Our target is FliS from Paenibacillaceae, a flagellar secretion chaperone that escorts flagellin before its export. The site is mostly helical, with nonpolar and aromatic side chains lying among charged ones, and we approach it with a three-helix minibinder of 63 residues.

The target sequence: MASQNISAYQSYQKNKYETASPHRLILMLYNGAVQYAMRAQRAIQSGDVKETNQYIQKTQAILYELISSLNEKEGGELARNLKNLYLYIIDRLIQANIKKNPDYIEEIIGHLNELKSAWEQIGKEVSLG

The starting binder: VSRRLTPAERRARRRAIRARIVALVEEMAEDPELGEMLDEEADEEPDGPAADALTDLIFGILD

The predicted pose of the binder on its target:
């Protein structure tokens, strides 16, 4: 009974992600990037090199996928500006990992939170407008 | 990207990009803390078709 319920719950969760709207999917990627960056920062502060590398790479993987999904032909200047910002953050993650400097991660978290907030605000402003 | 894709090829490419994004989200959800946060977000009311249309213009993953 309990095992069967857990499996059904896990299938339900996967169906929610597989059917999520485009706007929700992008928000989920930003949320993951923020959380992975915060974990990378804590790993740097604790001197855990293996976890630092792991979470920086996970953060970068999300940013590379965001770049790969951009529609530069139809998305215009906004899509190009987002690509440049994502590339900048990827470079800052590289430098953070080389120097093991949590201040670089703090800057990165700031950029990711601003992106997340701006994306959330787009949904609200379109609904109000 | 000089070669033009057919409409069917474009749809297949968009589905592939979406599938990779969904796979990343599912991977994140394997982490208990992230999974709980992502579940809460998935349960929130949709922002509406205008927000999705704008997102699709920028990312091209509506399909």
């Amino acid at each position: 009974m309990a095992s069967q319920n857990i499996s059904a719950y896990q299938s339900y969760q996967k169906n929610k992600y597989e059917t999520a709207s485009p706007h929700r999917l992008i928000l989920m990627l930003y949320n993951g990037a923020v959380q992975y960056a915060m974990r990378a920062q804590r790993a740097i502060q604790s001197g855990d090199v293996k976890e630092t590398n792991q979470y920086i790479q996970k953060t970068q993987a999300i940013l590379y996928e965001l770049i790969s999904s951009l529609n530069e032909k139809e998305g215009g200047e906004l899509a190009r500006n987002l690509k440049n910002l994502y590339l900048y953050i990827i470079d800052r993650l590289i430098q953070a990992n080389i120097k093991k400097n949590p201040d670089y991660i703090e800057e990165i978290i700031g950029h990711l939170n601003e992106l997340k907030s701006a994306w959330e605000q787009i949904g609200k402003e379109v609904s109000l407008g | 990207v000089s070669r033009r894709l057919t409409p069917a090829e474009r749809r297949a490419r968009r589905r592939a990009i979406r599938a990779r994004i969904v796979a990343l989200v599912e991977e994140m959800a394997e982490d208990p803390e992230l999974g709980e946060m992502l579940d809460e977000e998935a349960d929130e009311e949709p922002d509406g078709p205008a927000a999705d249309a704008l997102t699709d213009l920028i990312f091209g993953i509506l399909d």

All the structures and binding effects we discuss are computed, and none has been measured. Each trial mutates the current lead and is compared with it.

## Trial 1: positions 44 and 60

We begin with E44->R and G60->L, and predicted affinity rises. Binder loop residue 44 trades a salt bridge with target R24 for one with E120, although it now sits beside R24's like charge. In the binder's tail, glycine only grazed target S69 and N71, whereas leucine rests against N71 and forms a backbone hydrogen bond with S69. Either change could be responsible, and both enter the current lead.

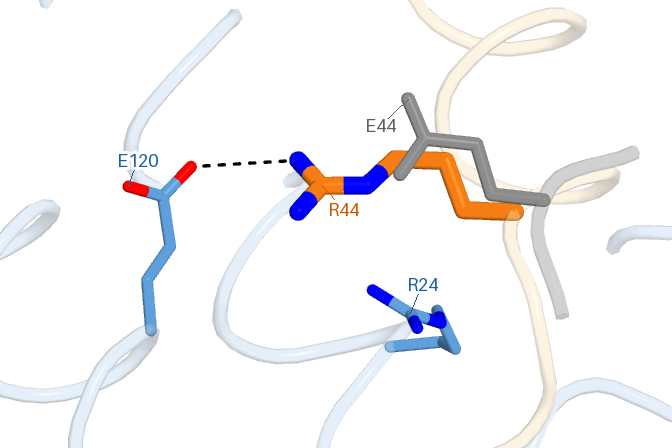
E44->R beside target R24 and E120, with the old side chain gray, the new one orange and target residues blue. Dashes in these pictures mark polar contacts in a single prediction; only those that persist from model to model count as bonds in the text.

## Trial 2: positions 22 and 39

The pair V22->Y and D39->M underperforms in silico. In the binder's first helix, tyrosine keeps valine's contacts with target E18 and L25, adding Y17 and a hydrogen bond to the E18 backbone. In the second helix, methionine spreads over target Q13, K16 and Y17 but gives up aspartate's salt bridge to K16. That loss may outweigh the added packing, and we keep neither mutation.

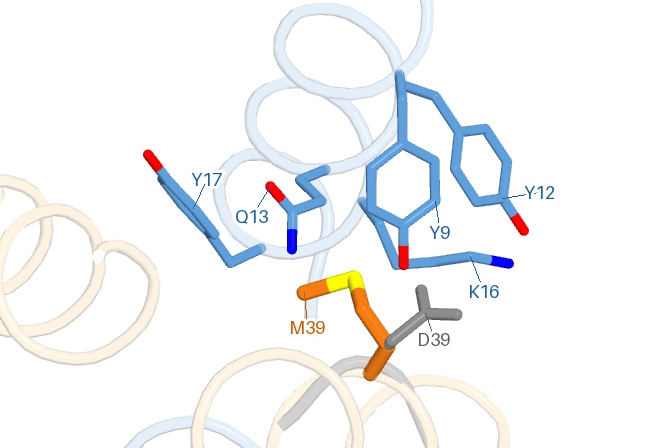
D39->M with target Q13, K16 and Y17.

## Trial 3: positions 41 and 61

With E41->A and I61->K, predicted affinity falls sharply, so the current lead stands. Glutamate in the binder's second helix paired with target R24 and lay against L27 and M28; alanine hardly reaches the surface. In the tail, isoleucine covered target P22 and I26, while lysine finds no stable partner. Both mutations uncover nonpolar surface, a plausible cause.

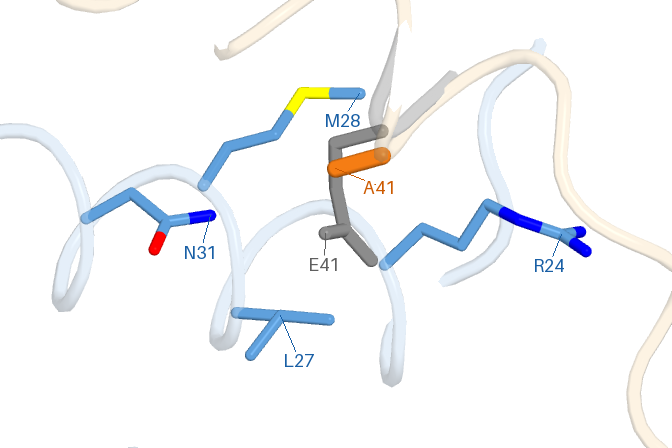
E41->A with target R24, L27, M28 and N31.

## Trial 4: positions 29 and 39

Combining A29->H with D39->E is predicted to be strongly deleterious. Binder A29 sat against target Y17, but the bulkier histidine meets Q13 instead. Glutamate at 39 keeps the charge, yet exchanges the salt bridge with target K16 for a hydrogen bond to Y9. Binder L38 also loses Y17, suggesting that packing around this ring is disturbed. Both mutations are dropped.

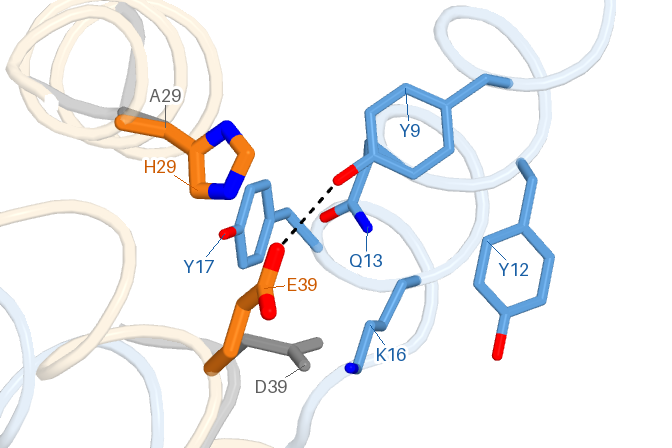
D39->E and A29->H near target Y9, Q13, K16 and Y17.

## Trial 5: positions 24 and 28

Next come L24->K and M28->Q, which underperform badly in silico and are discarded. In the first helix, binder L24 lay on target L29 and E65, and binder M28 on target L29, G32, Y36 and I62. The mutant cannot be placed reliably, so its contacts are unknown. Polar side chains probably suit this largely hydrophobic patch poorly.

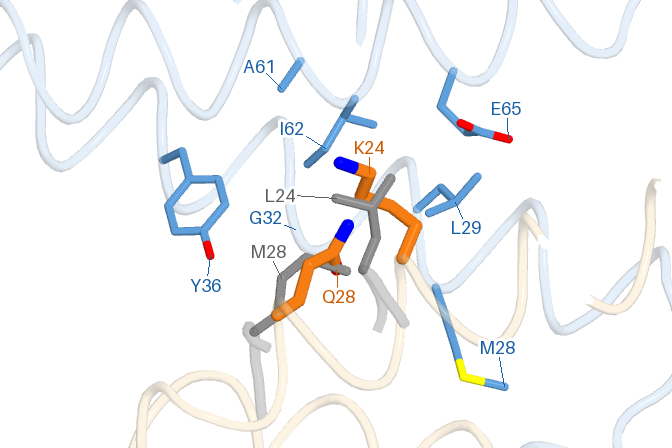
L24->K and M28->Q near target L29, Y36, I62 and E65.

## Trial 6: positions 25 and 41

The variant carrying V25->I and E41->I outperforms the current lead in silico. Isoleucine at binder position 25 keeps valine's contacts with target Y17 and M28 and extends to L25 and L29. At 41, the salt bridge to target R24 disappears, as does a like charge near E120. Isoleucine there lies against target R24, L27, M28 and N31, and its backbone hydrogen bonds to R24. Fuller nonpolar packing is the likely benefit, though we cannot divide the credit. Both carry forward.

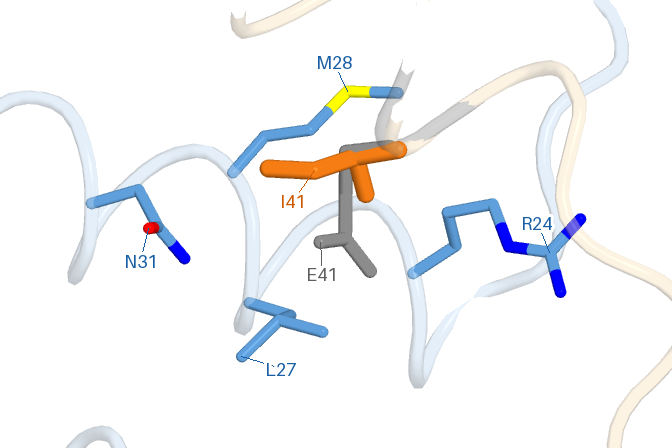
E41->I with target R24, L27, M28 and N31.

## Trial 7: positions 59 and 60

Now we try F59->L with L60->V, and predicted affinity falls steeply. In the binder's tail, phenylalanine reached target I26, L66, S69, L70 and W119; leucine misses L66. Valine at 60 preserves the backbone hydrogen bond but no longer packs against target S69 or L70. The smaller side chains seem to underfill this region, and neither is retained.

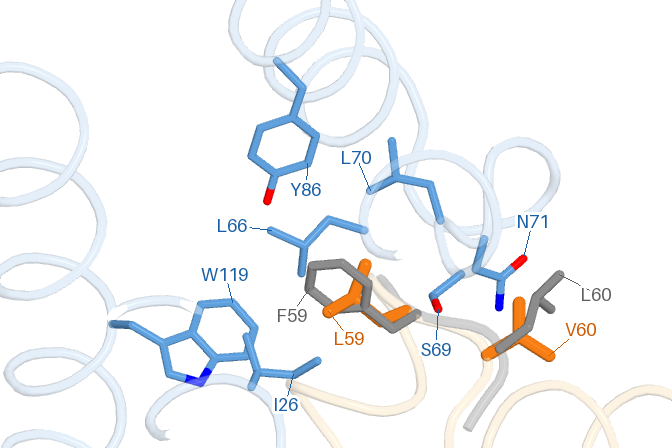
F59->L and L60->V among target I26, L66, S69, L70, N71 and W119.

## Trial 8: positions 45 and 59

E45->M together with F59->H is predicted to be highly deleterious. Binder loop residue 45 loses its backbone hydrogen bond to target R24, and histidine at 59 holds none of phenylalanine's contacts steadily. A smaller, more polar ring is probably a poor match for that hydrophobic pocket, though methionine may share the blame. We leave both behind.

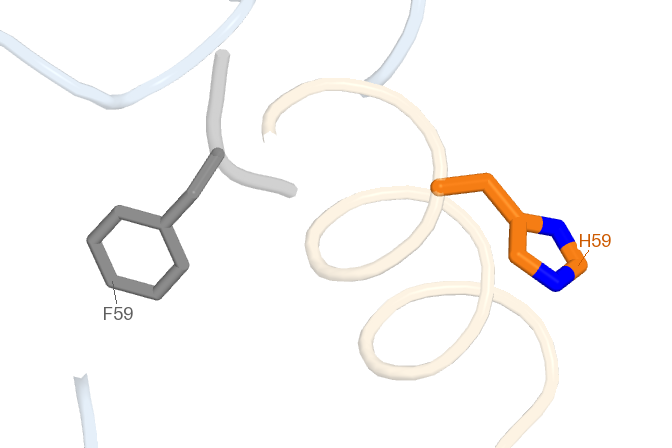
F59->H, with the old binder laid onto the new pose and no target residue close enough to draw.

## Trial 9: position 47

The single mutation D47->F is predicted to be neutral. In this binder loop, aspartate hydrogen bonded to target H23 and touched G123. Phenylalanine loses that bond, but lies across H23, E120, G123 and K124 and gains a backbone hydrogen bond to S127. The exchange appears to balance out, so aspartate stays.

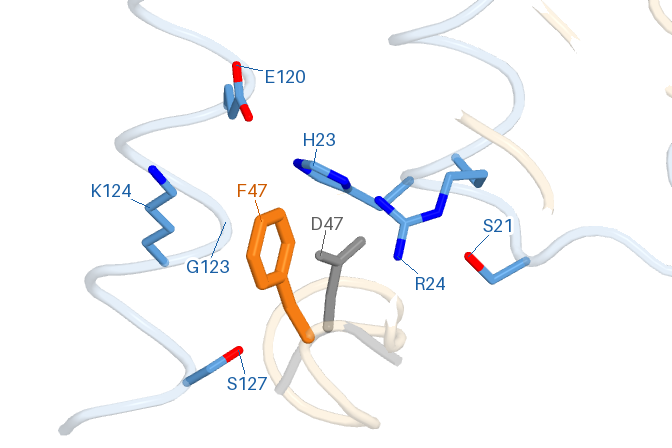
D47->F with target H23, E120, G123, K124 and S127.

## Trial 10: positions 38 and 43

When we introduce L38->K and D43->E, predicted affinity falls dramatically. In the second helix, binder L38 covered target Y17 and M28, and binder D43 paired with target K16. No trustworthy pose emerges for the mutant. Putting a charge on nonpolar surface looks more disruptive than lengthening an acid, but that is an inference. Neither mutation survives.

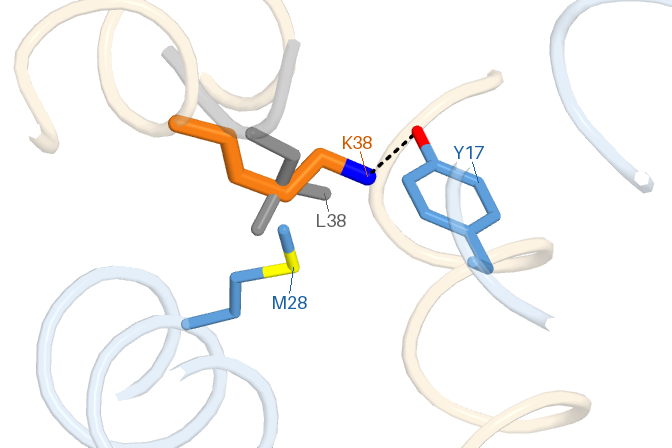
L38->K beside target Y17 and M28.

## Trial 11: positions 29 and 54

A29->E paired with L54->I underperforms by a wide margin in silico and is set aside. Glutamate at binder position 29 still touches target Y17 and adds a hydrogen bond to it. In the third helix, isoleucine keeps target I122 and adds V126. However, the pose shifts, and binder V22 loses target L25 while binder I25 loses target L29. Position 29 may have little room, although both larger residues tried there came with another mutation.

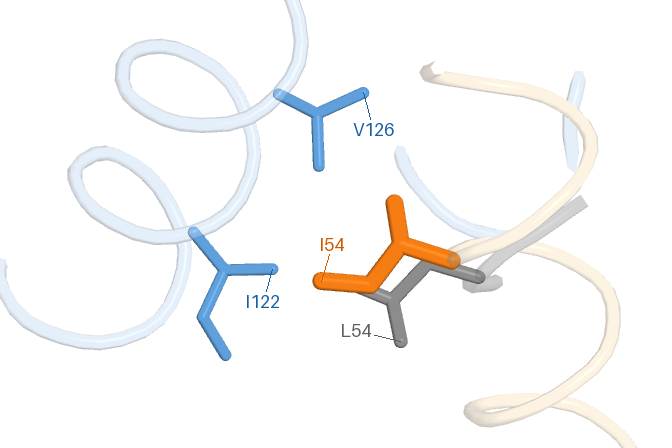
L54->I near target I122 and V126, with the old binder laid onto the new pose.

## Trial 12: positions 26 and 43

With E26->W and D43->E, predicted affinity holds about level, and the current lead is unchanged. Tryptophan in the binder's first helix removes a like charge near target E18 and covers K14, Y17 and E18, but neighboring binder residues lose packing, perhaps offsetting this. Glutamate at 43 preserves the salt bridge to target K16. Its apparent tolerance here points to L38->K as the likelier problem in trial 10.

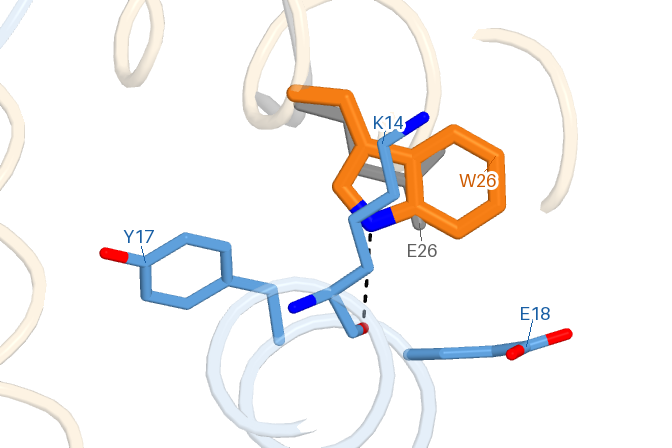
E26->W with target K14, Y17 and E18.

## Trial 13: positions 58 and 63

Making I58->L and D63->V is predicted to be deleterious. At the end of the binder's third helix, leucine keeps target W119 and gains I122, but loses L78 and the backbone hydrogen bond with N71. Terminal valine touches target S69, where aspartate had no lasting contact. Isoleucine's branching may position the backbone better, and we adopt neither change.

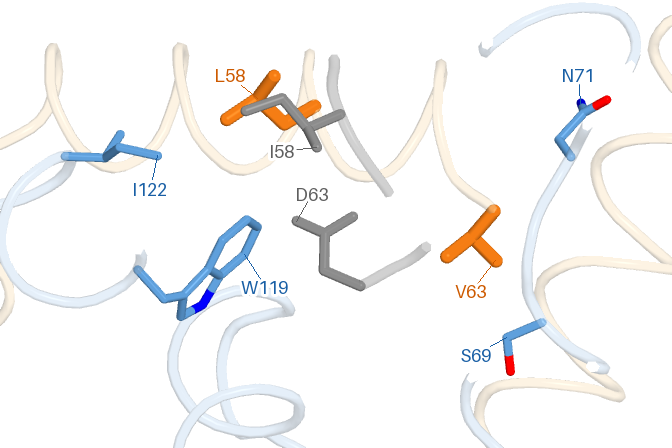
I58->L and D63->V near target S69, N71, W119 and I122, with the old binder laid onto the new pose.

## Trial 14: position 62

On its own, L62->D is predicted to be beneficial and joins the current lead. Leucine in the binder's tail had no persistent target contact, and aspartate merely brushes target P22. Elsewhere, binder L24 gains target L29 and binder A50 gains target V126, while binder L60 loses packing with target S69. The contacts offer no clear explanation, though a charge may suit an exposed position.

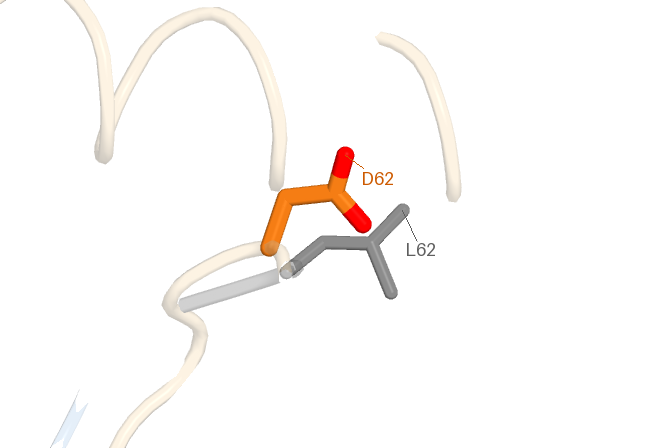
L62->D, with no target residue close enough to draw.

## Trial 15: positions 35 and 42

G35->R with A42->V, both in the binder's second helix, leaves predicted affinity essentially unchanged. Glycine skimmed target Q13 and Y17, while arginine reaches Q10. Valine reproduces alanine's packing on target K16 and Y17 and its backbone hydrogen bond to R24. The extra bulk seems to add little, and we do not keep it.

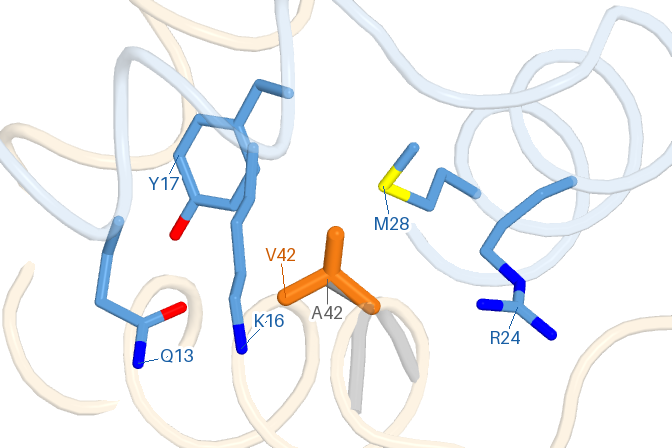
A42->V with target K16, Y17 and R24.

## Trial 16: position 20

For R20->H, the predicted effect is neutral. Arginine in the binder's first helix formed a salt bridge with target E65 and a hydrogen bond to S68, whereas histidine only grazes E65. Those polar links apparently contribute little, perhaps because water competes for them. The current lead retains arginine.

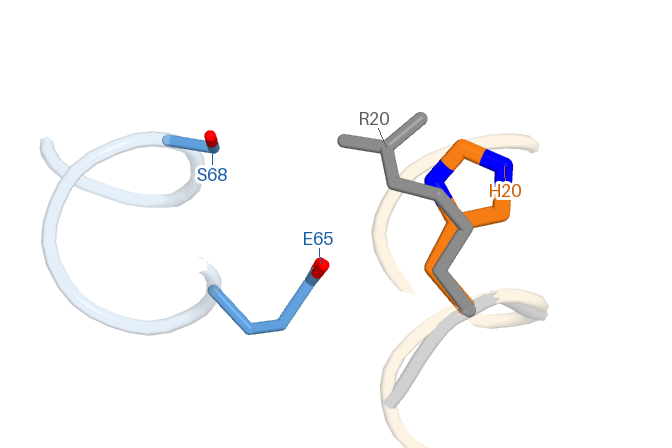
R20->H beside target E65 and S68.

## Trial 17: position 56

D56->F performs about as well as the current lead in silico. Aspartate in the binder's third helix only skirted target P22 and N71, and phenylalanine scarcely meets N71. The ring seems to find little to cover, and it is not carried forward.

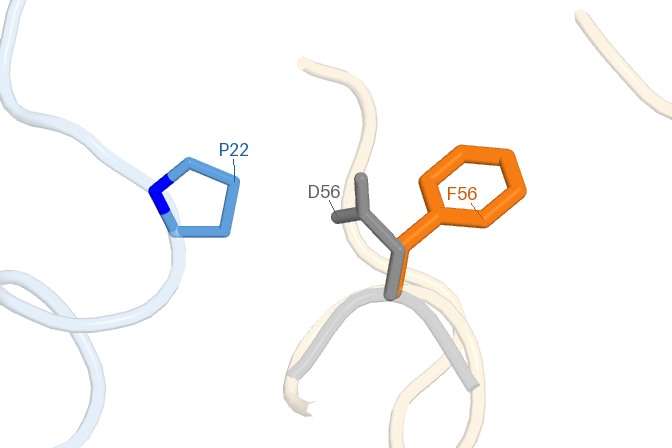
D56->F near target P22.

## The design and its site

The best design is the lead from trial 14, carrying V25->I, E41->I, E44->R, G60->L and L62->D. It far outperforms the start in silico, with a confidently predicted interface.

Its sequence: VSRRLTPAERRARRRAIRARIVALIEEMAEDPELGEMLDEIADREPDGPAADALTDLIFLIDD

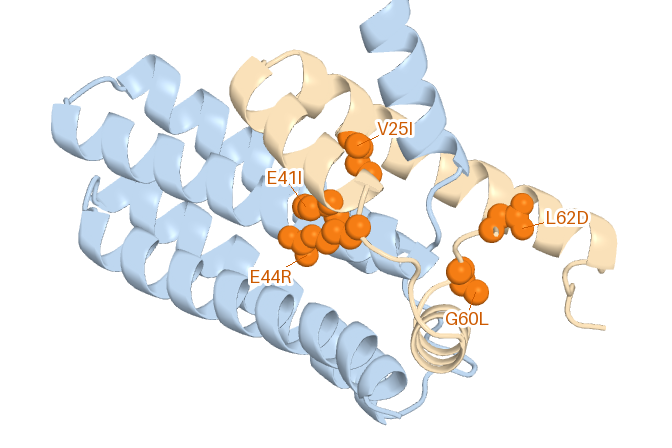
The final complex, with the target pale blue, the binder pale orange and side chains that differ from the start as orange spheres.

So what does FliS want? Remembering that most mutations came in pairs, the predictions favor hydrophobic side chains at binder positions 24, 25, 28, 38 and 41, covering target Y17, L25, L27, M28, L29, Y36 and I62, with isoleucine at 25 and 41 and a small alanine at 29. They also favor binder I58, F59, L60 and I61 against target P22, I26, L70, L78 and W119, with backbone hydrogen bonds to S69 and N71.

Around this core, the favored charges are binder D39 and an acid at 43 facing target K16, binder R44 facing target E120, and aspartate at the largely free position 62. Binder positions 20, 47 and 56 look tolerant. The predictions argue against shrinking the hydrophobic anchors, replacing them with polar or charged residues, or enlarging position 29.